# Designing a minibinder for a Virgibacillus protein

The target is a gamma-glutamylcyclotransferase family protein from Virgibacillus.

Target sequence: MSEKYMVFVYGTLRKEESNNEFLANSRLVAEGAWTAGKLYSTTSYYPVLEKYKYGKVYGELYEVTKDKLEELDVLEGYIGEGKNNLYDRIEQTIFTDKASWLAYLYVMSIKSMEMRLSVIESGDWKRHVP

Starting minibinder sequence: PSKTKEKAPQILAQRLRNLVPEELGKPGGKIPEDFSKAQAELMIFALRVMLEILEQMPSAPEYENLKDQIRELIKRLQ

Computed backbone of the complex, before any changes:
Amino acid sequence: MSEKYMVFVYGTLRKEESNNEFLANSRLVAEGAWTAGKLYSTTSYYPVLEKYKYGKVYGELYEVTKDKLEELDVLEGYIGEGKNNLYDRIEQTIFTDKASWLAYLYVMSIKSMEMRLSVIESGDWKRHVP
Amino acid sequence: PSKTKEKAPQILAQRLRNLVPEELGKPGGKIPEDFSKAQAELMIFALRVMLEILEQMPSAPEYENLKDQIRELIKRLQ
């Protein structure tokens, strides 16, 4: 009866990053995962991901409970579908060298904003050079 | 009611500590010298979303203190 969800993380929730403790009791399914998207640096504090079909963003895949998914929603500022969210929660295919999964991830909200974002060409926050 | 809603203030308090430079998060704190206008605008937006989440919570003194901290940070960043 326990529901499990797959979540792809690419920034501060990644292993050894500032928010990883939120996933301390969650199963790490894949350490080397990737998905389509375009990665940006807002500052040296955190990245954002834009939904984009031609880019590649590296990250990790975790299995979480429903309660944990709700905690991640609070952390990422996802209030709900159609709400004024900081990040939107979407589903898309996540790849590893062995398999693929449909998983949740948090992407920059569709709010049209004048933000000065720097593209992270590598698609990998851990390899980011300011 | 979800147990996650009971945890929301704690989660958001931790996010606030991680989001905000230590100098800025203290009462009367200073804006870091390398803090750009774009960084401030993005932080204000993030803080407003956190405040909206907290305002959906049942009223409690500890939540009001956190909301007040967020409101003060927004004011200083503007």
């Amino acid at each position: 009866m326990s529901e499990k969800y797959m979540v792809f993380v690419y920034g501060t929730l990644r292993k050894e990053e500032s928010n990883n403790e939120f996933l301390a009791n969650s199963r790490l399914v894949a350490e080397g995962a990737w998905t389509a998207g375009k990665l940006y640096s807002t500052t040296s504090y955190y990245p954002v991901l834009e939904k984009y079909k031609y880019g590649k963003v590296y990250g990790e895949l975790y299995e979480v409970t429903k309660d944990k998914l709700e905690e991640l929603d609070v952390l990422e500022g996802y209030i709900g579908e159609g709400k004024n969210n900081l990040y939107d929660r979407i589903e898309q295919t996540i790849f590893t060298d062995k398999a693929s999964w449909l998983a949740y991830l948090y992407v920059m909200s569709i709010k049209s904003m004048e933000m000065r974002l720097s593209v992270i060409e590598s698609g990998d926050w851990k390899r980011h050079v300011p | 009611p979800s147990k996650t809603k009971e945890k929301a203030p704690q989660i958001l308090a931790q996010r606030l500590r991680n989001l905000v430079p230590e100098e800025l998060g203290k009462p009367g704190g200073k804006i870091p010298e390398d803090f750009s206008k774009a960084q401030a605008e993005l932080m204000i937006f993030a803080l407003r979303v956190m405040l909206e989440i907290l305002e959906q919570m049942p009223s409690a003194p500890e939540y009001e203190n956190l909301k007040d901290q967020i409101r003060e940070l927004i004011k200083r960043l503007q």

Every structure and effect on binding here is a computed prediction, presumably a reasonable guess, but not a measurement.

## 1. L42Q + Y63H

Would L42Q + Y63H tighten or loosen the starting design's grip on the target?

Prediction: Tighten it, making this the working design.

The starting binder cannot be placed reliably on the target. Now Gln42, in helix 2, hydrogen-bonds to target Thr43, which a leucine side chain cannot do, and rests against target Met115. His63, in helix 3, makes no consistent contact. Gln42 looks the likelier contributor, but neither substitution is tested alone.

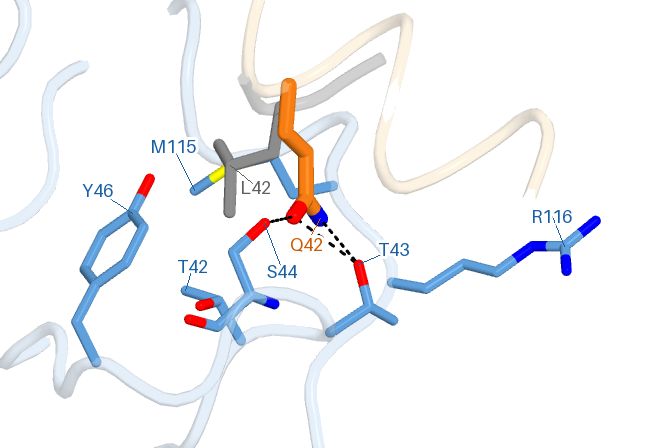
L42Q near target Thr43 and Met115, with the old side chain gray, the new one orange and target residues blue. The close-ups each come from a single predicted structure, whose polar contacts are dashed; the text goes by what most predictions agree on, which may be fewer bonds.

## 2. N18Q

What does N18Q do to binding?

Prediction: It strengthens binding, and the substitution is kept.

In helix 1, Asn18 only grazes target Asn19, whereas Gln18 hydrogen-bonds to it. Glutamine carries the same amide on a side chain one carbon longer, so the benefit probably comes from reach.

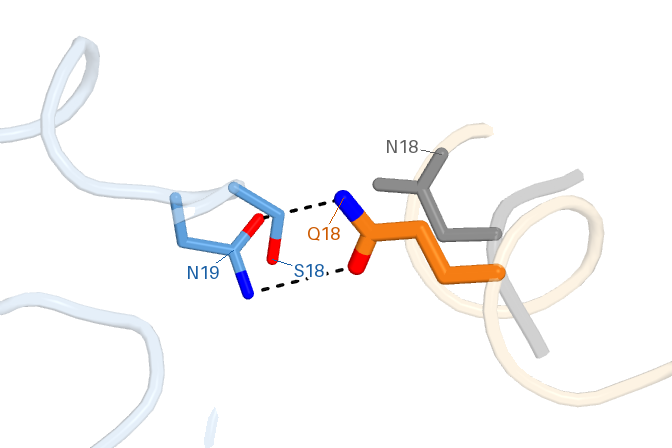
N18Q beside target Ser18 and Asn19.

## 3. K7A + L12S + Q14F

Does K7A + L12S + Q14F undermine what the working design already does well?

Prediction: Yes, severely.

All three positions are in helix 1. Lys7 forms a salt bridge with target Glu71, Leu12 leans on target Val74, and Gln14 lies against target Phe22. The variant has no dependable placement. Losing a charge pair, shrinking a hydrophobic side chain and adding a bulky ring could each contribute.

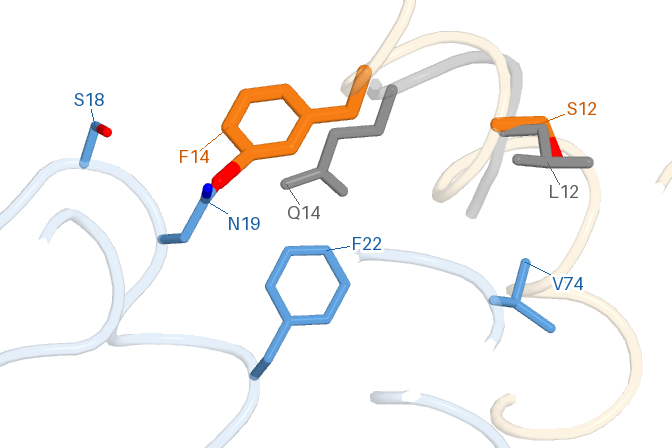
Q14F and L12S with target Asn19, Phe22 and Val74.

## 4. L12V + V49D + Q56N

Would L12V + V49D + Q56N tighten or loosen the grip?

Prediction: Loosen it greatly.

In the working design, Val49 of helix 2 nestles against target Gly77, Ile79 and Leu86, Leu12 meets target Val74, and Gln56 skims target Ile79. After the substitutions, no convincing complex emerges. Asp49 is a natural suspect, since burying a carboxylate against nonpolar groups is costly, though the shorter side chains at 12 and 56 may also matter.

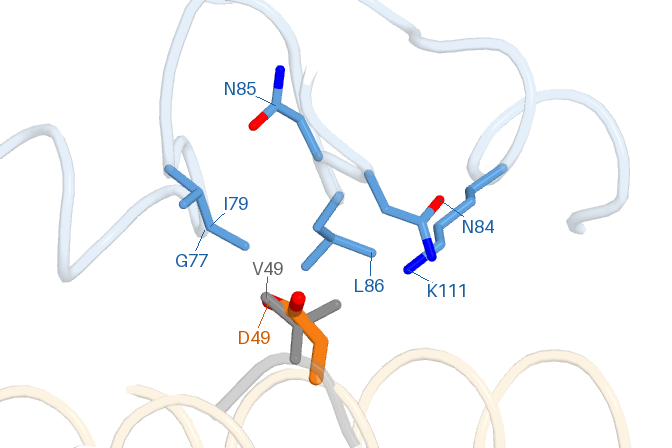
V49D near target Gly77, Ile79 and Leu86.

## 5. G25L + I31P

What does G25L + I31P do to binding?

Prediction: It strengthens binding, and both substitutions carry forward.

Neither loop position engages the target, before or after. Elsewhere, binder Gln39 trades a hydrogen bond to the backbone of target Thr43 for one to its side chain, and binder Phe45 picks up target Asn85. Removing glycine and adding proline could stiffen the loop, but the contacts offer no direct explanation.

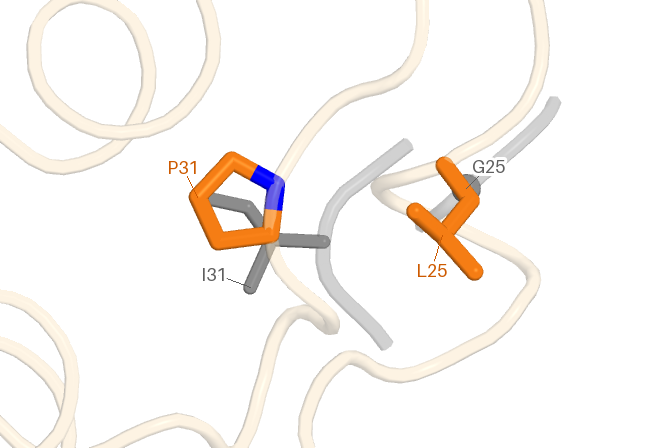
G25L and I31P, with no target residue close enough to draw.

## 6. R15T + L19Q

Does R15T + L19Q undermine the working design's hold?

Prediction: Yes, it does.

In helix 1, the long Arg15 lies against target Leu75, which the shorter threonine hardly reaches. Gln19 meets target Tyr46, where Leu19 had no regular partner, but binder Gln39 loses its hydrogen bond to target Thr43. The losses may outweigh the new contact.

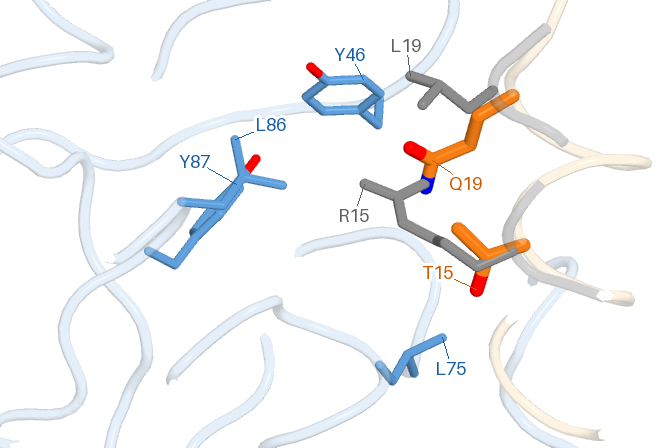
R15T and L19Q with target Tyr46 and Leu75.

## 7. L19Q + A38L + F45L

Would L19Q + A38L + F45L tighten or loosen the grip?

Prediction: Loosen it.

Phe45, in helix 2, spreads across target Asn84, Asn85, Leu86 and Lys111. Leucine keeps Leu86 and Lys111 but loses the asparagines, suggesting that a broad ring covers this surface better. Leu38, in the same helix, gains a contact with target Arg116 that alanine lacked, while position 19 has no lasting partner in either design.

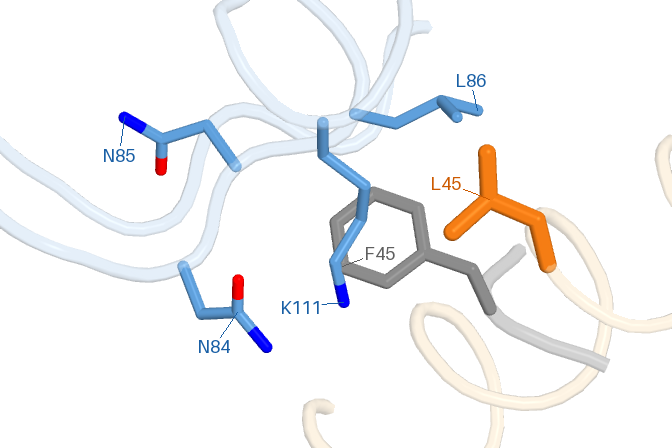
F45L among target Asn84, Asn85, Leu86 and Lys111.

## 8. K5E + L19Q + E22A

What does K5E + L19Q + E22A do to binding?

Prediction: It strengthens binding, and all three join the working design.

Unlike the leucine it replaces, Gln19 settles against target Tyr46. Position 5 in helix 1 and position 22 in a loop remain outside the interface. Binder Ile53 gains target Gly77, while binder Ala8, Gln39 and Phe45 give up interactions with target Val74, Thr43 and Asn85, respectively. These mixed changes leave the gain unexplained, and L19Q has also appeared in designs that fared worse.

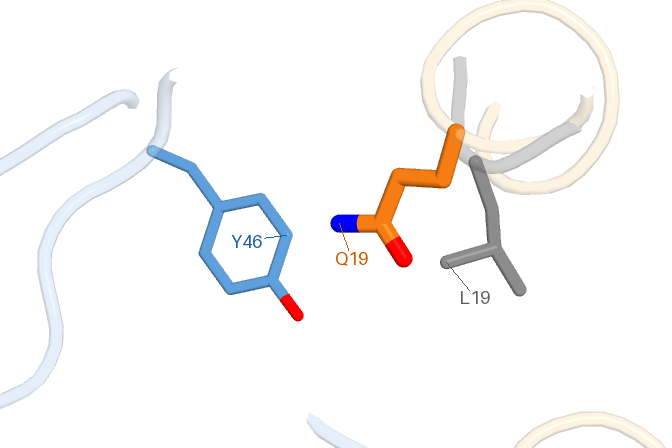
L19Q beside target Tyr46.

## 9. R15T + F45L

Does R15T + F45L undermine what the working design does well?

Prediction: Yes, badly.

Arg15 now hydrogen-bonds to the backbone of target Leu75, a residue that Thr15 merely brushes. Phe45 touches target Leu86 and Lys111, but Leu45 retains only Lys111. Binder Gln14 also loses its hydrogen bond to target Asn19. New contacts with target Asp67 and Arg116 apparently cannot make up for losses on both helices.

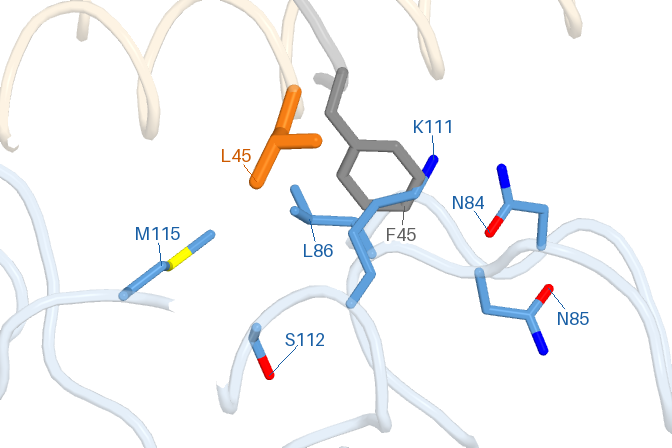
F45L with target Leu86, Lys111 and Met115.

## 10. R15T + A38L + L66R

Would R15T + A38L + L66R tighten or loosen the grip?

Prediction: Neither, likely, so the working design stays.

This time Thr15 preserves the hydrogen bond that arginine made to the backbone of target Leu75. Leu38 adds only a glancing touch on target Glu114, and position 66, in helix 3, stays off the interface. Binder Val49 loses target Leu86. Such modest changes fit a similar outcome.

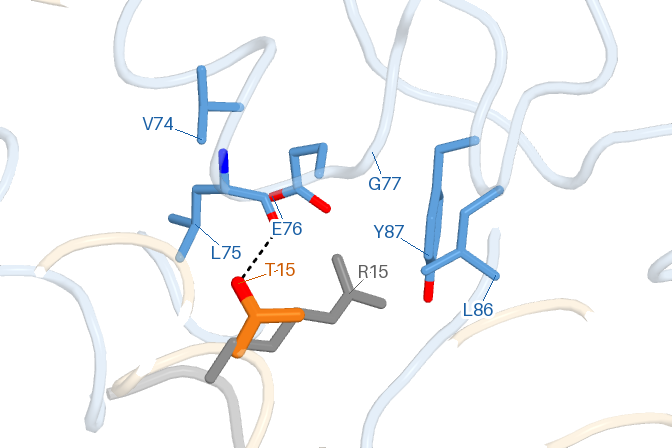
R15T near target Val74, Leu75 and Glu76.

## 11. K3R + R15H + Q42E

What does K3R + R15H + Q42E do to binding?

Prediction: It weakens binding sharply.

Position 3, early in helix 1, grazes target Asp67 either way. His15 loses arginine's hydrogen bond to the backbone of target Leu75. Glu42 keeps glutamine's contact with target Met115 and restores the hydrogen bond to target Thr43, which Gln42 no longer makes. The lost bond at 15 or the new charge at 42 may hurt, but the contacts do not explain so large a drop.

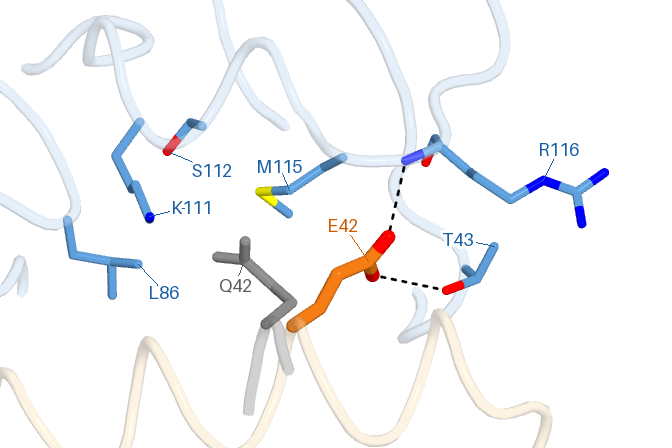
Q42E near target Thr43 and Met115.

## 12. A8M + Q14E + F45M

Does A8M + Q14E + F45M undermine the working design?

Prediction: Yes, by a wide margin.

Beforehand, Ala8 in helix 1 just reaches target Val74, Gln14 hydrogen-bonds to target Asn19 and leans on target Phe22, and Phe45 covers target Leu86 and Lys111. Afterward, the binder's position is uncertain. Extra bulk at 8, a charge at 14 and the missing ring at 45 are all plausible causes.

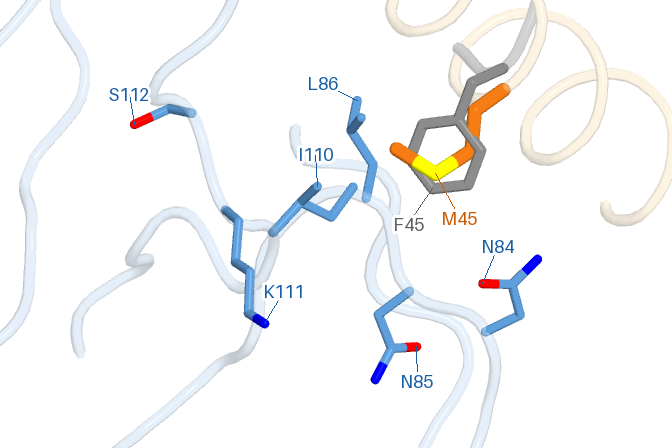
F45M beside target Leu86, Ile110 and Lys111.

## 13. A8K + V49D + I53L

Would A8K + V49D + I53L tighten or loosen the grip?

Prediction: Loosen it drastically.

Together, Val49 and Ile53 of helix 2 cover target Val74, Gly77, Ile79 and Leu86. Neither replacement stays in contact, and binder Glu52 lets go of target Ile79. Helix 1 makes new contacts, with Lys8 reaching target Val74 more fully than alanine, but they seem insufficient. Both designs containing Asp49 fare very poorly, suggesting that this nonpolar patch disfavors a charge there.

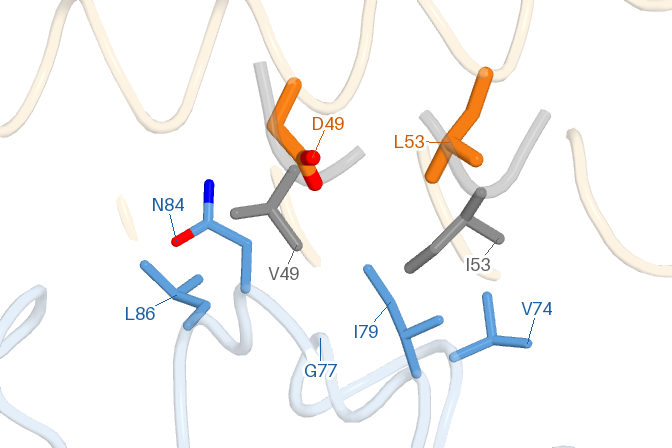
V49D and I53L with target Val74, Gly77, Ile79 and Leu86.

## 14. A8M + R15Q + F45L

What does A8M + R15Q + F45L do to binding?

Prediction: It weakens binding greatly.

The local contacts do little to explain this. Met8 sits more fully on target Val74, Gln15 keeps the backbone hydrogen bond to target Leu75, and Leu45 retains target Leu86 and Lys111. Elsewhere, despite new hydrogen bonds to target Asp67 and Tyr46, binder Ile53 loses target Gly77 and binder Lys7 approaches target Lys68, where like charges may repel.

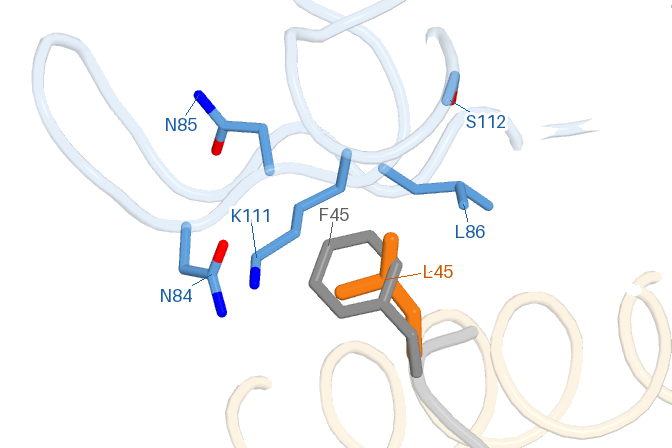
F45L near target Asn85, Leu86 and Lys111.

## 15. R15T + F35M

Does R15T + F35M undermine the working design's hold?

Prediction: Yes, it does.

Arg15's hydrogen bond to the backbone of target Leu75 gives way to a faint touch from threonine. Loop position 35 has no regular target partner as either residue. The missing bond is the visible candidate, although an indirect effect of Met35 remains possible.

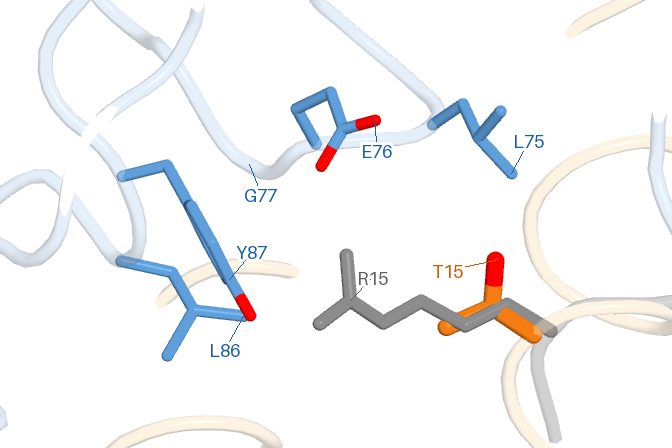
R15T beside target Leu75, Glu76 and Gly77.

## 16. F45L + E52W

Would F45L + E52W tighten or loosen the grip?

Prediction: Loosen it severely.

Both substitutions alter helix 2, where Phe45 meets target Leu86 and Lys111, and Glu52 lies along target Ile79. The variant finds no reliable binding position. Tryptophan may be too bulky here, and every design containing Leu45 has fared worse, though always alongside other substitutions.

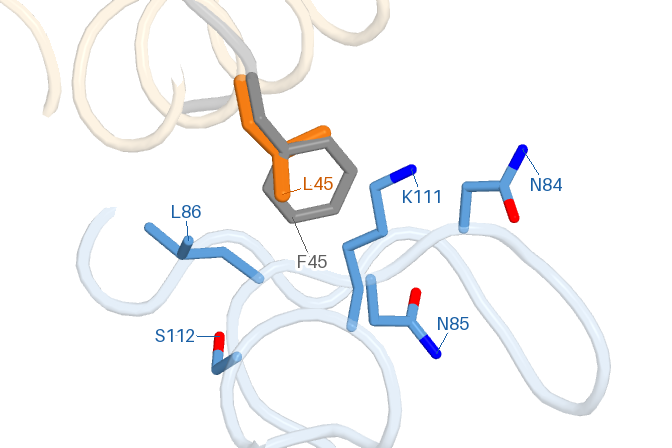
F45L laid onto the earlier design's pose, near target Leu86 and Lys111.

## 17. R15T + F35M + L66R

What does R15T + F35M + L66R do to binding?

Prediction: It strengthens binding, and all three are kept.

Thr15 maintains the backbone hydrogen bond to target Leu75. Binder Gln14 gains close contact with target Asn19 and Leu75, and binder Gln18 takes over from Gln19 in lying against target Tyr46. Positions 35 and 66 stay outside the interface.

Only L66R separates this from design 15, so it makes the difference in this setting. Its effect is presumably indirect, perhaps through how the helices settle, and it brought no net gain in design 10.

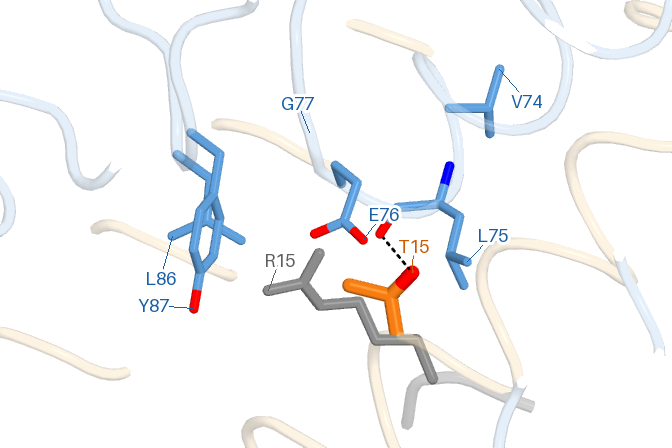
R15T with target Leu75, Leu86 and Tyr87.

## 18. T4K + F45E + Q56F

Does T4K + F45E + Q56F undermine what the working design does well?

Prediction: Yes, heavily.

Thr4, in helix 1, hydrogen-bonds to target Glu70 and touches target Glu71. Lys4 rests on target Glu70 and Val74 without that bond. Glu45 forms a salt bridge with target Lys111 but abandons the ring's contacts with target Asn84, Asn85 and Leu86. Phe56 loses a slight touch on target Ile79, and binder Gln19 loses its hydrogen bond to target Tyr46. The charge pair seems poor compensation.

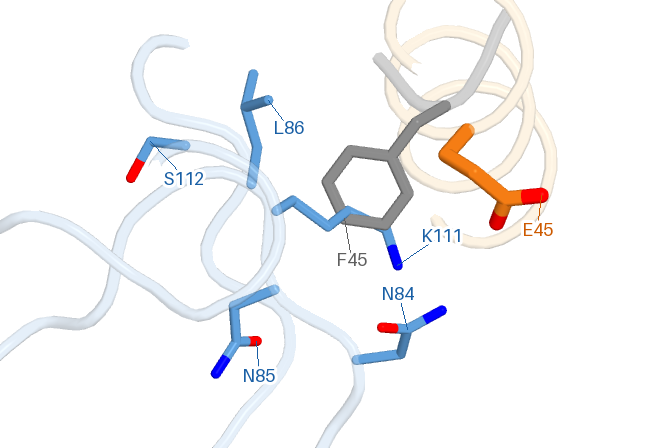
F45E among target Asn84, Asn85, Leu86 and Lys111.

## 19. L12R + P27I

Would L12R + P27I tighten or loosen the grip?

Prediction: Loosen it greatly.

Leu12 makes a hydrophobic contact with target Val74, while Pro27 sits in a loop outside the interface. The variant cannot be placed with confidence. Arginine probably suits the valine poorly, and removing proline may also disturb the loop.

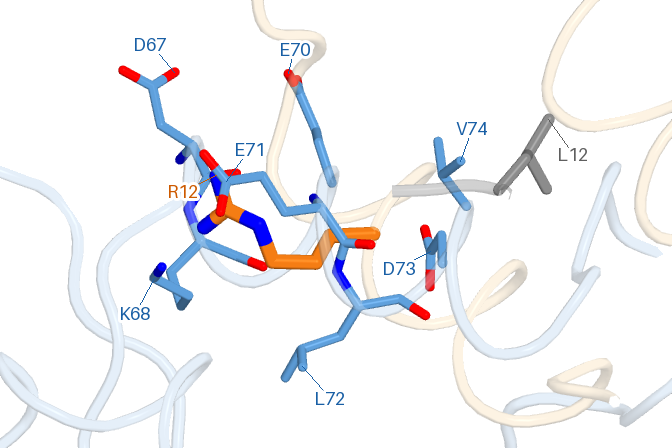
L12R laid onto the earlier design's pose, near target Glu70, Glu71 and Val74.

## What this target wants from a binder

Design 17 is the best overall, with a confidently modelled interface and far better predicted binding than the start. It carries K5E + R15T + N18Q + L19Q + E22A + G25L + I31P + F35M + L42Q + Y63H + L66R.

Final sequence: PSKTEEKAPQILAQTLRQQVPAELLKPGGKPPEDMSKAQAEQMIFALRVMLEILEQMPSAPEHENRKDQIRELIKRLQ

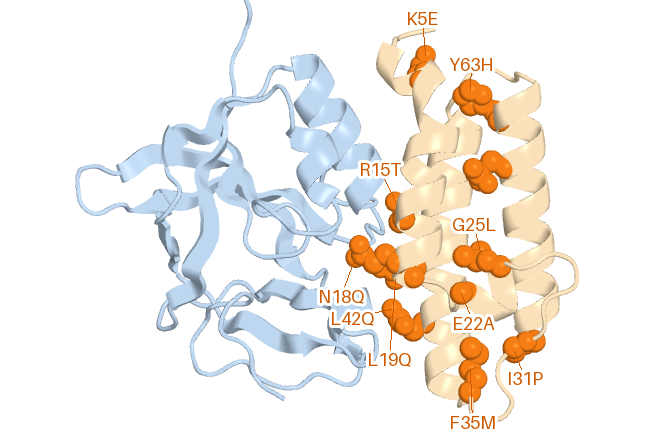
The final complex, with the target pale blue, the binder pale orange and side chains that differ from the start as orange spheres.

On helix 1, the predictions favor hydrophobic residues flanked by polar ones. Binder Ile11 and Leu12 together cover target Phe22, Val74 and Leu75. To one side, binder Thr4 and Lys7 pair with target Glu70 and Glu71. To the other, glutamines at 14, 18 and 19 engage target Asn19 and Tyr46. Position 15 accepts arginine or threonine, with threonine faring best when it hydrogen-bonds to the backbone of target Leu75.

On helix 2, they favor an aromatic ring at 45, spanning target Asn84, Asn85, Leu86 and Lys111, and compact nonpolar side chains at 46, 49 and 53 against target Val74, Gly77, Ile79 and Leu86. Binder Gln42 and Glu52 add longer polar side chains that rest on target Met115 and Ile79. Changes in the loops and helix 3 can also help without touching the target.

Most substitutions come in groups, so the warnings are inferences. The predictions argue against replacing Leu12, exchanging Gln14 for a ring or an acid, removing the ring at 45, or putting aspartate at 49.